# Reshaping a minibinder against Heat shock factor 2-binding protein

Let us begin with the surface our binder covered: a stretch of helices and short loops on Heat shock factor 2-binding protein, where hydrophobic side chains lay among asparagines and arginines. Every structure here was modelled, and every verdict on binding was a prediction drawn from the modelled interface, not a measurement.

The target sequence was: MESFVKSLDGDVKELDSDENQFVFALAGIVTNVAAIASGREFLVNSSRVLLDTILQLLGDLKPGQCTKLKVLMLMSLYNVSINLKGLKYISESPGFIPLLWWLLSDPDTEVCLHVLRLVQSVVLEPEVFSRLASEVRSSLPLQRMLAMAKSRNPHLRAVAQALLEDLRTLARDA

The starting minibinder, 63 residues long, was: MKEFFFKLLLLLEGLRDGDRKLARRISSYFRKIAKENREEDEDDDNRKVYFFDPDDDRFREIQ

Predicted complex (target, then binder):
Amino acid sequence: MESFVKSLDGDVKELDSDENQFVFALAGIVTNVAAIASGREFLVNSSRVLLDTILQLLGDLKPGQCTKLKVLMLMSLYNVSINLKGLKYISESPGFIPLLWWLLSDPDTEVCLHVLRLVQSVVLEPEVFSRLASEVRSSLPLQRMLAMAKSRNPHLRAVAQALLEDLRTLARDA
Amino acid sequence: MKEFFFKLLLLLEGLRDGDRKLARRISSYFRKIAKENREEDEDDDNRKVYFFDPDDDRFREIQ
Repeated sequence: MESFVKSLDGDVKELDSDENQFVFALAGIVTNVAAIASGREFLVNSSRVLLDTILQLLGDLKPGQCTKLKVLMLMSLYNVSINLKGLKYISESPGFIPLLWWLLSDPDTEVCLHVLRLVQSVVLEPEVFSRLASEVRSSLPLQRMLAMAKSRNPHLRAVAQALLEDLRTLARDA
Repeated sequence: MKEFFFKLLLLLEGLRDGDRKLARRISSYFRKIAKENREEDEDDDNRKVYFFDPDDDRFREIQ
């Protein structure tokens, strides 16, 4: 796993190399395993290093860099987050909320969309969100969220609008 | 099924960099299984999941 991450450091901008496409294919395996209920349960119970590596790599890539890989890794985390233990594990990762906001700096609307869908998993689960609500609200990049709520991408626009409404409502109850 | 996923993890640790074709075949296998089990997903049948299609590098939400 660490060998996989280290190989990315040397050639992150080129998805044509066999090594970059291998890394991309591995992220695809994680996504498809996590699409199976017993698969995501297995990843949470037995492959936490893999989840940690995905979170680390998301933080190491720069805005606009390897955007398709970012989207695929965010999809894998979303699938894992359907499992409550998986959601707890991911959301308890050090720097999770700052990582999500950092990823919204990406100019790619698909990256931003999938970040916001992962945020929706957090907000959807009261047990997890009650612990994170203060950090989410205090650090939320409000101007960026408002811009996404006016996006020409209808999926990004809809998710951003729904999240802003949910966060406004839940803030009064917290 | 848990034993199968554990053996898969050991296999993935043994994969060499650049063994992309094997990784894609594994991905296709789990995509097929995930589709076959979609209606029986007990975690949350109202939640959509993502699939990766290794043949055209596409990923789509499937309910």

Two binder helices lay across the target's F22, I29, V33, I36 and F42. A binder loop offered D41 and D43 to the target's R40, and two binder strands reached toward the target's L72, M75 and Y78. A script chose the mutations, building each mutant on the best design so far.

## R16P

With R16P made, recognition of the target was predicted to continue essentially unaltered. Arginine and proline alike only grazed the target's F22 from a binder loop, so there was probably little to lose. Binder S27 gained a hydrogen bond to the backbone of target G28, without evident benefit. The starting design stayed.

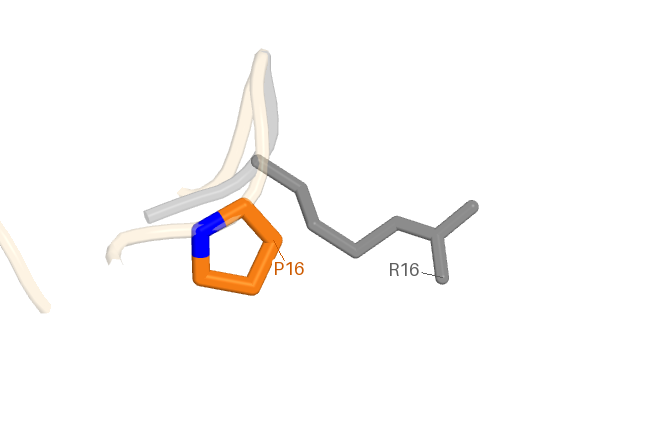
R16P, with the old side chain gray and the new one orange; target residues, blue in other close-ups, were too distant to draw. These views use one predicted model apiece and draw its polar contacts as dashes; a bond that most other predictions lack is treated as absent in the text.

## A34R/V49I/F52L

Our calculations indicated that A34R/V49I/F52L disfavored complex formation, and it was dropped. Binder A34, in the second helix, had rested on the target's A35 and I36. In the binder's first strand, V49 had touched target A35, while F52 had met target F24, G28 and L72 and made a backbone hydrogen bond to N32.

The mutant could not be placed reliably, so we had no new contacts to read. Arginine may have crowded the alanine's site, or leucine may have covered less than the ring, but no single mutation could be blamed.

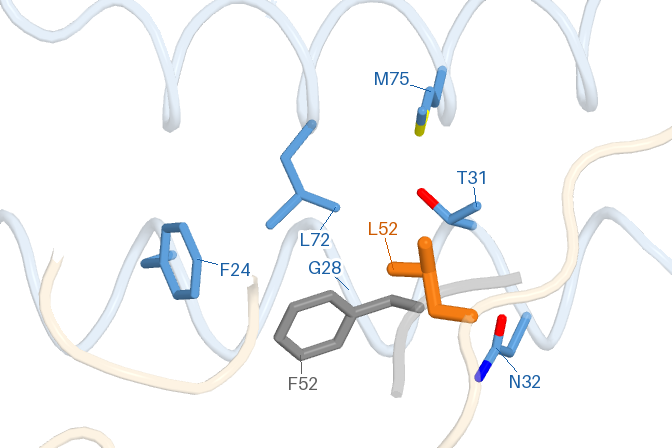
F52L, with target F24, G28, T31, N32, L72 and M75.

## F51V

Judged against the best design so far, the F51V mutant's predicted hold was firmer, and it was carried forward. In the first strand, phenylalanine had leaned on target A35, whereas valine only brushed T31, N32 and A35. Binder Y50 lost its hydrogen bond to target H114, but binder D43 settled against target I82 and N83. Valine suits strands, and its smaller size may have let the nearby loop sit closer.

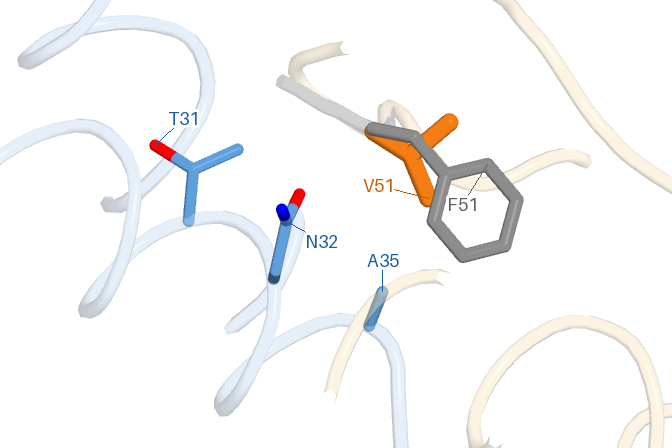
F51V beside target T31, N32 and A35.

## R60Y

In silico, the R60Y mutant's affinity improved over the best design so far, and the mutation was kept. Yet neither residue at this second-strand position held a lasting contact with the target. The binder shifted instead: its F4, L8 and L9 met target Q56, T53 and F22, respectively, while its F5 left target S38 and F42, and its L9 also left F42. The benefit was presumably indirect, and the contacts did not reveal its cause.

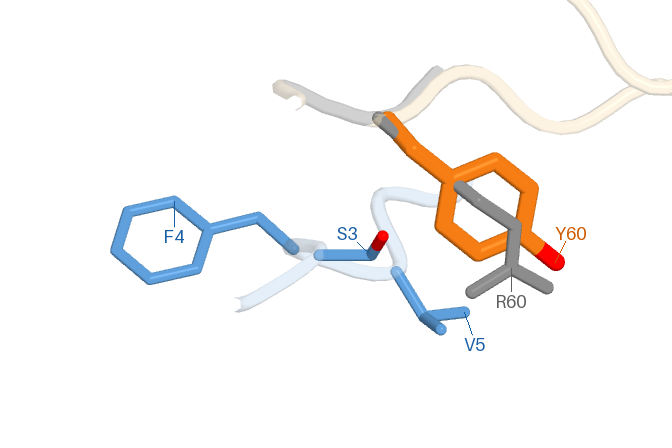
R60Y, with target S3, F4 and V5.

## Y50T

Of the two, the best design so far and the Y50T mutant, the better predicted binder was the former, so tyrosine stayed. From the first strand it had lain against target M75, Y78 and H114 and hydrogen-bonded to R117. Threonine kept only the M75 contact and the backbone hydrogen bond to target N79. It was probably too short to span this site, although the first helix also changed partners.

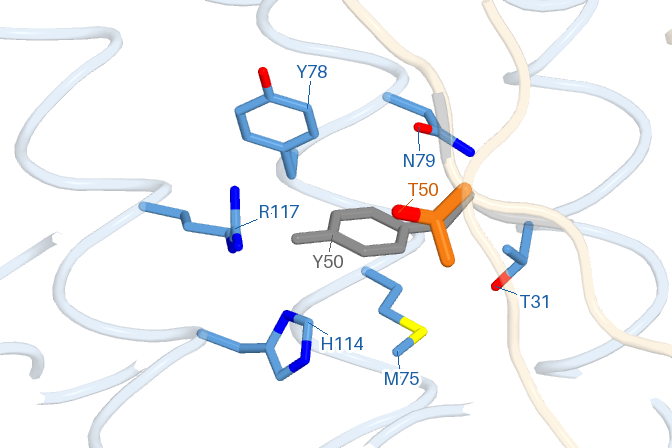
Y50T among target T31, M75, Y78, N79, H114 and R117.

## L11T

Following L11T, the modelled complex stayed about as stable as before, and the mutation was not retained. This first-helix leucine had only skimmed the target's V49, L50 and T53, and threonine made no persistent contact. The binder shifted, giving up the first-helix contacts that had arrived with R60Y, while its F5 met target V33, G39 and F42. One arrangement apparently made up for the other.

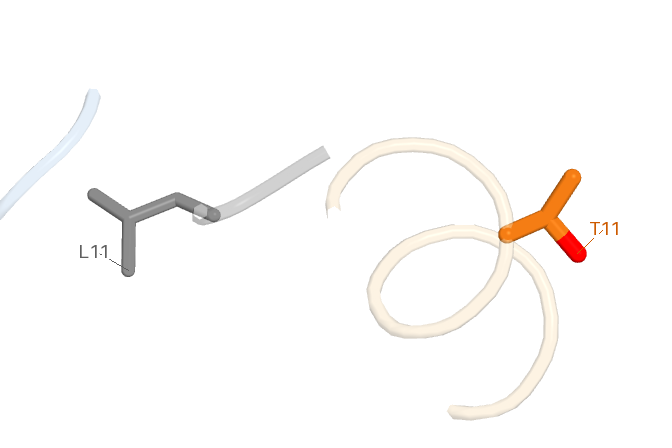
L11T, with the old binder laid onto the new pose and no target residue near enough to draw.

## L9V

Once L9V was made, recognition of the target was expected to remain much the same, so leucine stayed. It had reached target F22 from the first helix, whereas the shorter valine found no regular partner. Binder L8 and L12 also let go of target T53 and L26, respectively, which suggested that these contacts carried little weight.

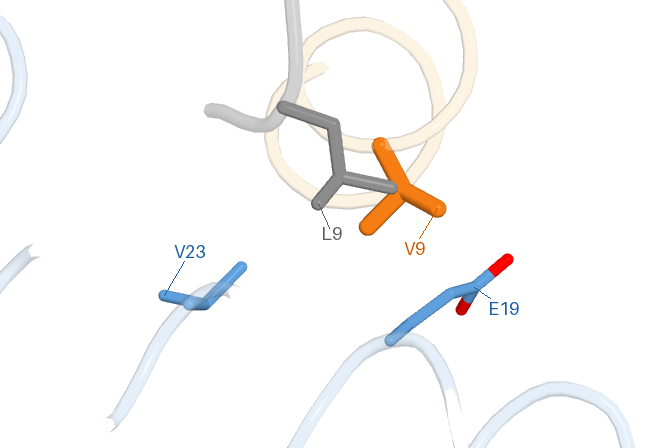
L9V near target E19 and V23, with the old binder laid onto the new pose.

## F6K

Our calculations indicated that F6K was roughly neutral toward complex formation, and it was set aside. By now this first-helix phenylalanine had no stable contact, and lysine merely grazed target F42. A charge was probably tolerated because the position lay at the rim. Again the contacts gained with R60Y gave way, as binder F5 met target V33, S38 and G39.

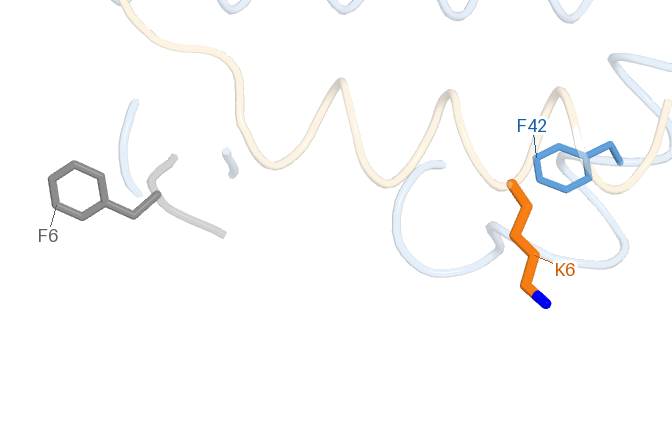
F6K near target F42, with the old binder laid onto the new pose.

## R38Y/D56T

Against the best design so far, the R38Y/D56T mutant's computed hold was looser, and both mutations were discarded. You might have expected a gain, since binder R38 had sat near the like charge of target R40. But tyrosine found no lasting partner, and neither residue at binder position 56 had one. Elsewhere, binder F4, L8 and D43 lost target Q56, T53 and I82, respectively. Either loop mutation might have disturbed the binder's own shape.

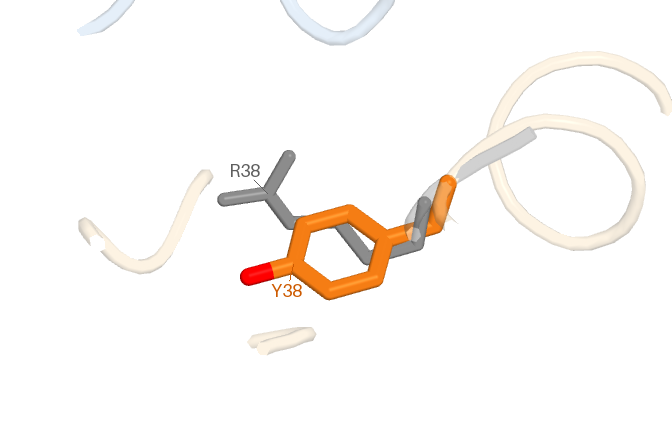
R38Y, with no target residue close enough to draw.

## F59I

In silico, the F59I mutant's affinity was on par with the best design so far, which remained in place. In the second strand, phenylalanine had covered target V71 and M75, and isoleucine covered L72 and M75. Binder F4 lost target Q56. This patch seemed to accept either hydrophobic side chain, with or without a ring.

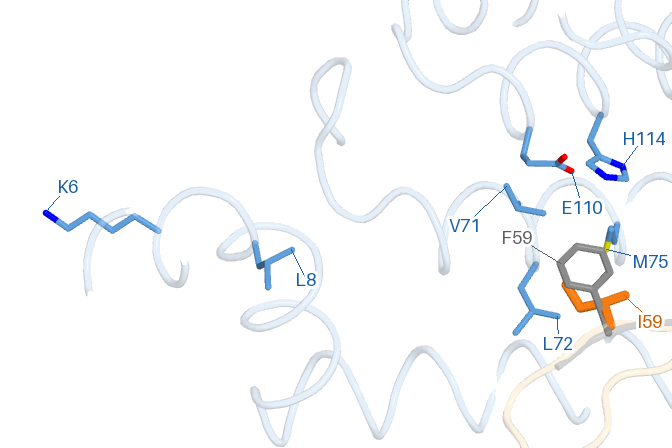
F59I, with target residues including V71, L72 and M75.

## F4H/S27A/E61W

Between the best design so far and F4H/S27A/E61W, the better predicted binder was the mutant, and all three mutations were carried forward. In the first helix, histidine gave up the phenylalanine's contacts with target Q56 and L57. In the second, alanine lost serine's side-chain hydrogen bond to target N32 but kept the backbone one, along with the packing against I29. In the second strand, tryptophan traded glutamate's salt bridge with target R117 for contact with Y78.

Aromatic packing can outweigh an exposed salt bridge. However, the binder also shifted and shed other contacts, and no mutation was tested alone, so the credit belonged to the set.

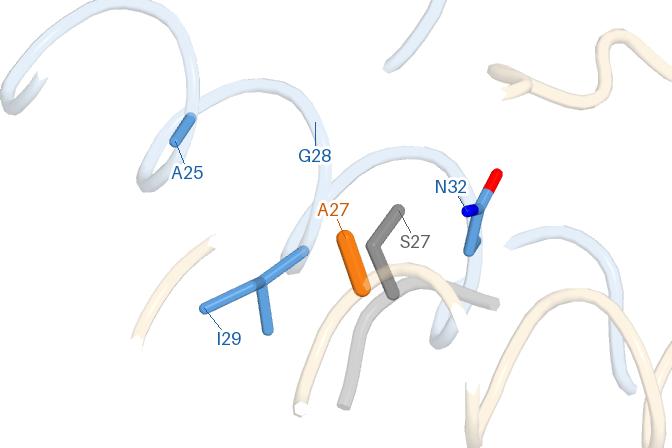
S27A beside target A25, G28, I29 and N32.

## F30H/I33Y/Y50H

Owing to F30H/I33Y/Y50H, the modelled complex weakened greatly, and the mutant was rejected. The second-helix positions kept their partners: target N32 and V33 for binder H30, and target I36 for binder Y33. Binder H50 retained target M75, Y78 and the backbone bond to N79, but lost tyrosine's packing against H114 and its hydrogen bonds to H114 and R117. Binder D43 also left target I82 and N83. Histidine probably lacked the reach for position 50, and may have been too polar at position 30.

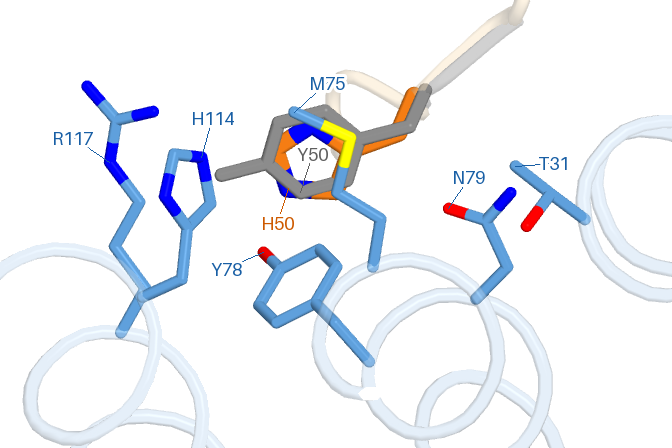
Y50H among target T31, M75, Y78, N79, H114 and R117.

## I33Y

When I33Y was made alone, recognition was predicted to deteriorate, so isoleucine stayed. Both side chains rested on target I36, but binder D43 lost its hydrogen bond to target N83. The larger ring perhaps nudged the neighboring binder loop. This decline was smaller than the triple mutant's, suggesting that one or both histidines had added to that loss.

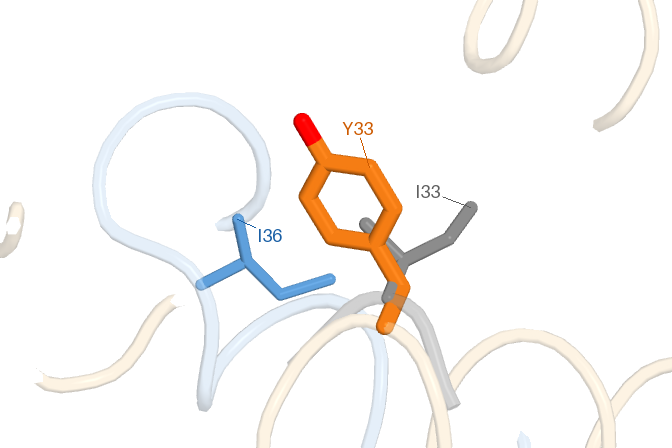
I33Y beside target I36.

## D41N/D44S/V49K

Our calculations indicated that D41N/D44S/V49K disfavored complex formation, and it was not kept. In the binder's loop, N41 lost the aspartate's salt bridge to target R40, S44 lost a faint touch on target I82, and D43 lost its packing against I82 and its hydrogen bond to target N83. In the first strand, lysine kept valine's contact with target A35 and added I82. Removing two acids and adding a base plausibly suited the area around R40 poorly, though the effects could not be separated.

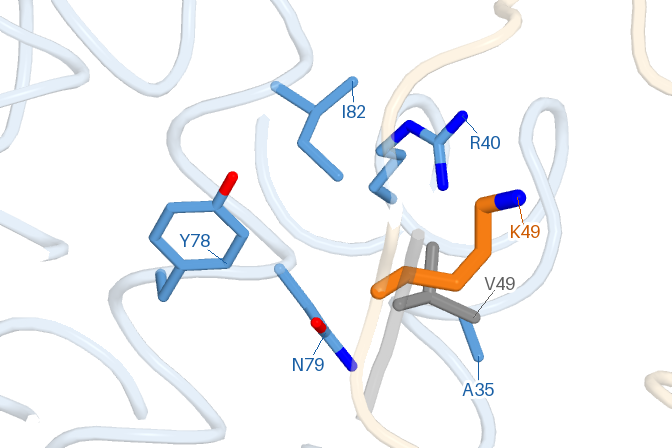
V49K, with target A35, R40, Y78, N79 and I82.

## L8F/D45P

Judged against the best design so far, the L8F/D45P mutant's predicted hold was firmer, and both mutations were kept. In the first helix, leucine had touched target V33, and phenylalanine reached both I29 and V33. Binder position 45 had no lasting contact before or after, but proline may have stiffened its loop. Nearby, binder K48 gained a backbone hydrogen bond to target Y78, and binder V49 met target I82, although binder F52 and F59 left target F24. Either mutation, or both, could have supplied the gain.

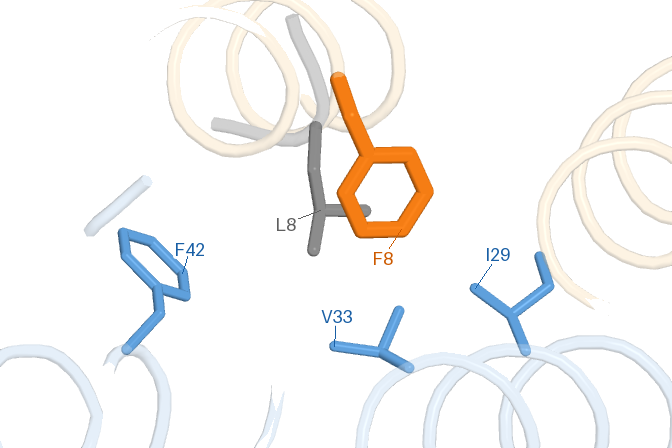
L8F, with target I29, V33 and F42.

## D43N/W61E

In silico, the D43N/W61E mutant's affinity declined relative to the best design so far, and it was dropped. Binder D43 had formed a salt bridge with target R40, nestled against I82 and N83, and hydrogen-bonded to N83. Asparagine, similar in size but uncharged, kept none of this. At binder position 61, glutamate restored the salt bridge to target R117 but surrendered tryptophan's packing against Y78 and R117. Both losses were plausible causes, and neither was isolated.

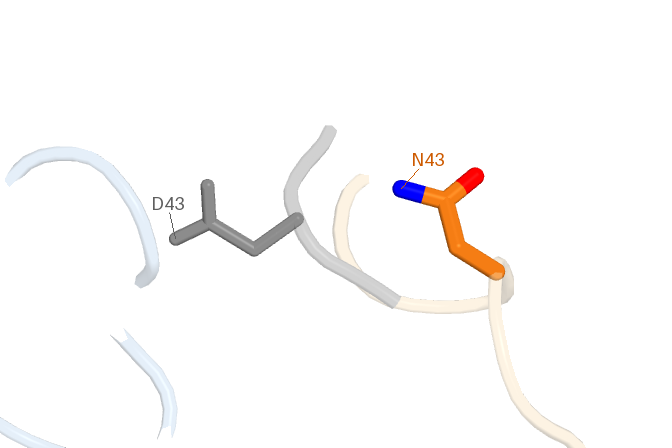
D43N, with the old binder laid onto the new pose and no target residue near enough to draw.

## F4H/L8F/S27A/D45P/F51V/R60Y/E61W

These mutations together made the best design overall. It was predicted to bind far better than the start, and its interface was modelled with confidence.

Its sequence was: MKEHFFKFLLLLEGLRDGDRKLARRIASYFRKIAKENREEDEDDPNRKVYVFDPDDDRFYWIQ

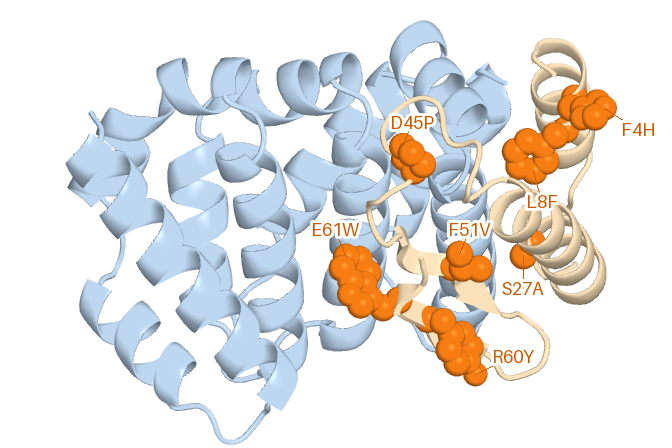
The whole final complex, with the target pale blue, the binder pale orange and the side chains that differ from the start as orange spheres.

So what did this target want from a binder? The predictions favored hydrophobic helix faces over its I29, V33, I36 and F42, supplied by binder F5, F8, L9, I26, F30 and I33, with small alanines at 27 and 34. They favored an acidic loop, with binder D41 and D43 facing target R40. In the binder's strands, they favored a tyrosine at 50 that reached target H114 and R117, valine over phenylalanine at 51, and tyrosine over arginine at 60, for reasons unclear. Position 59 accepted either hydrophobic residue tried. The favored design also laid W61 on target Y78 and made backbone hydrogen bonds to target N32 and N79.

The predictions argued against shortening the binder's Y50 or putting tyrosine at 33. Less certainly, because these mutations came in groups, they argued against neutralizing the loop's acids, crowding position 34, or giving up the aromatic residues F30, F52 and W61.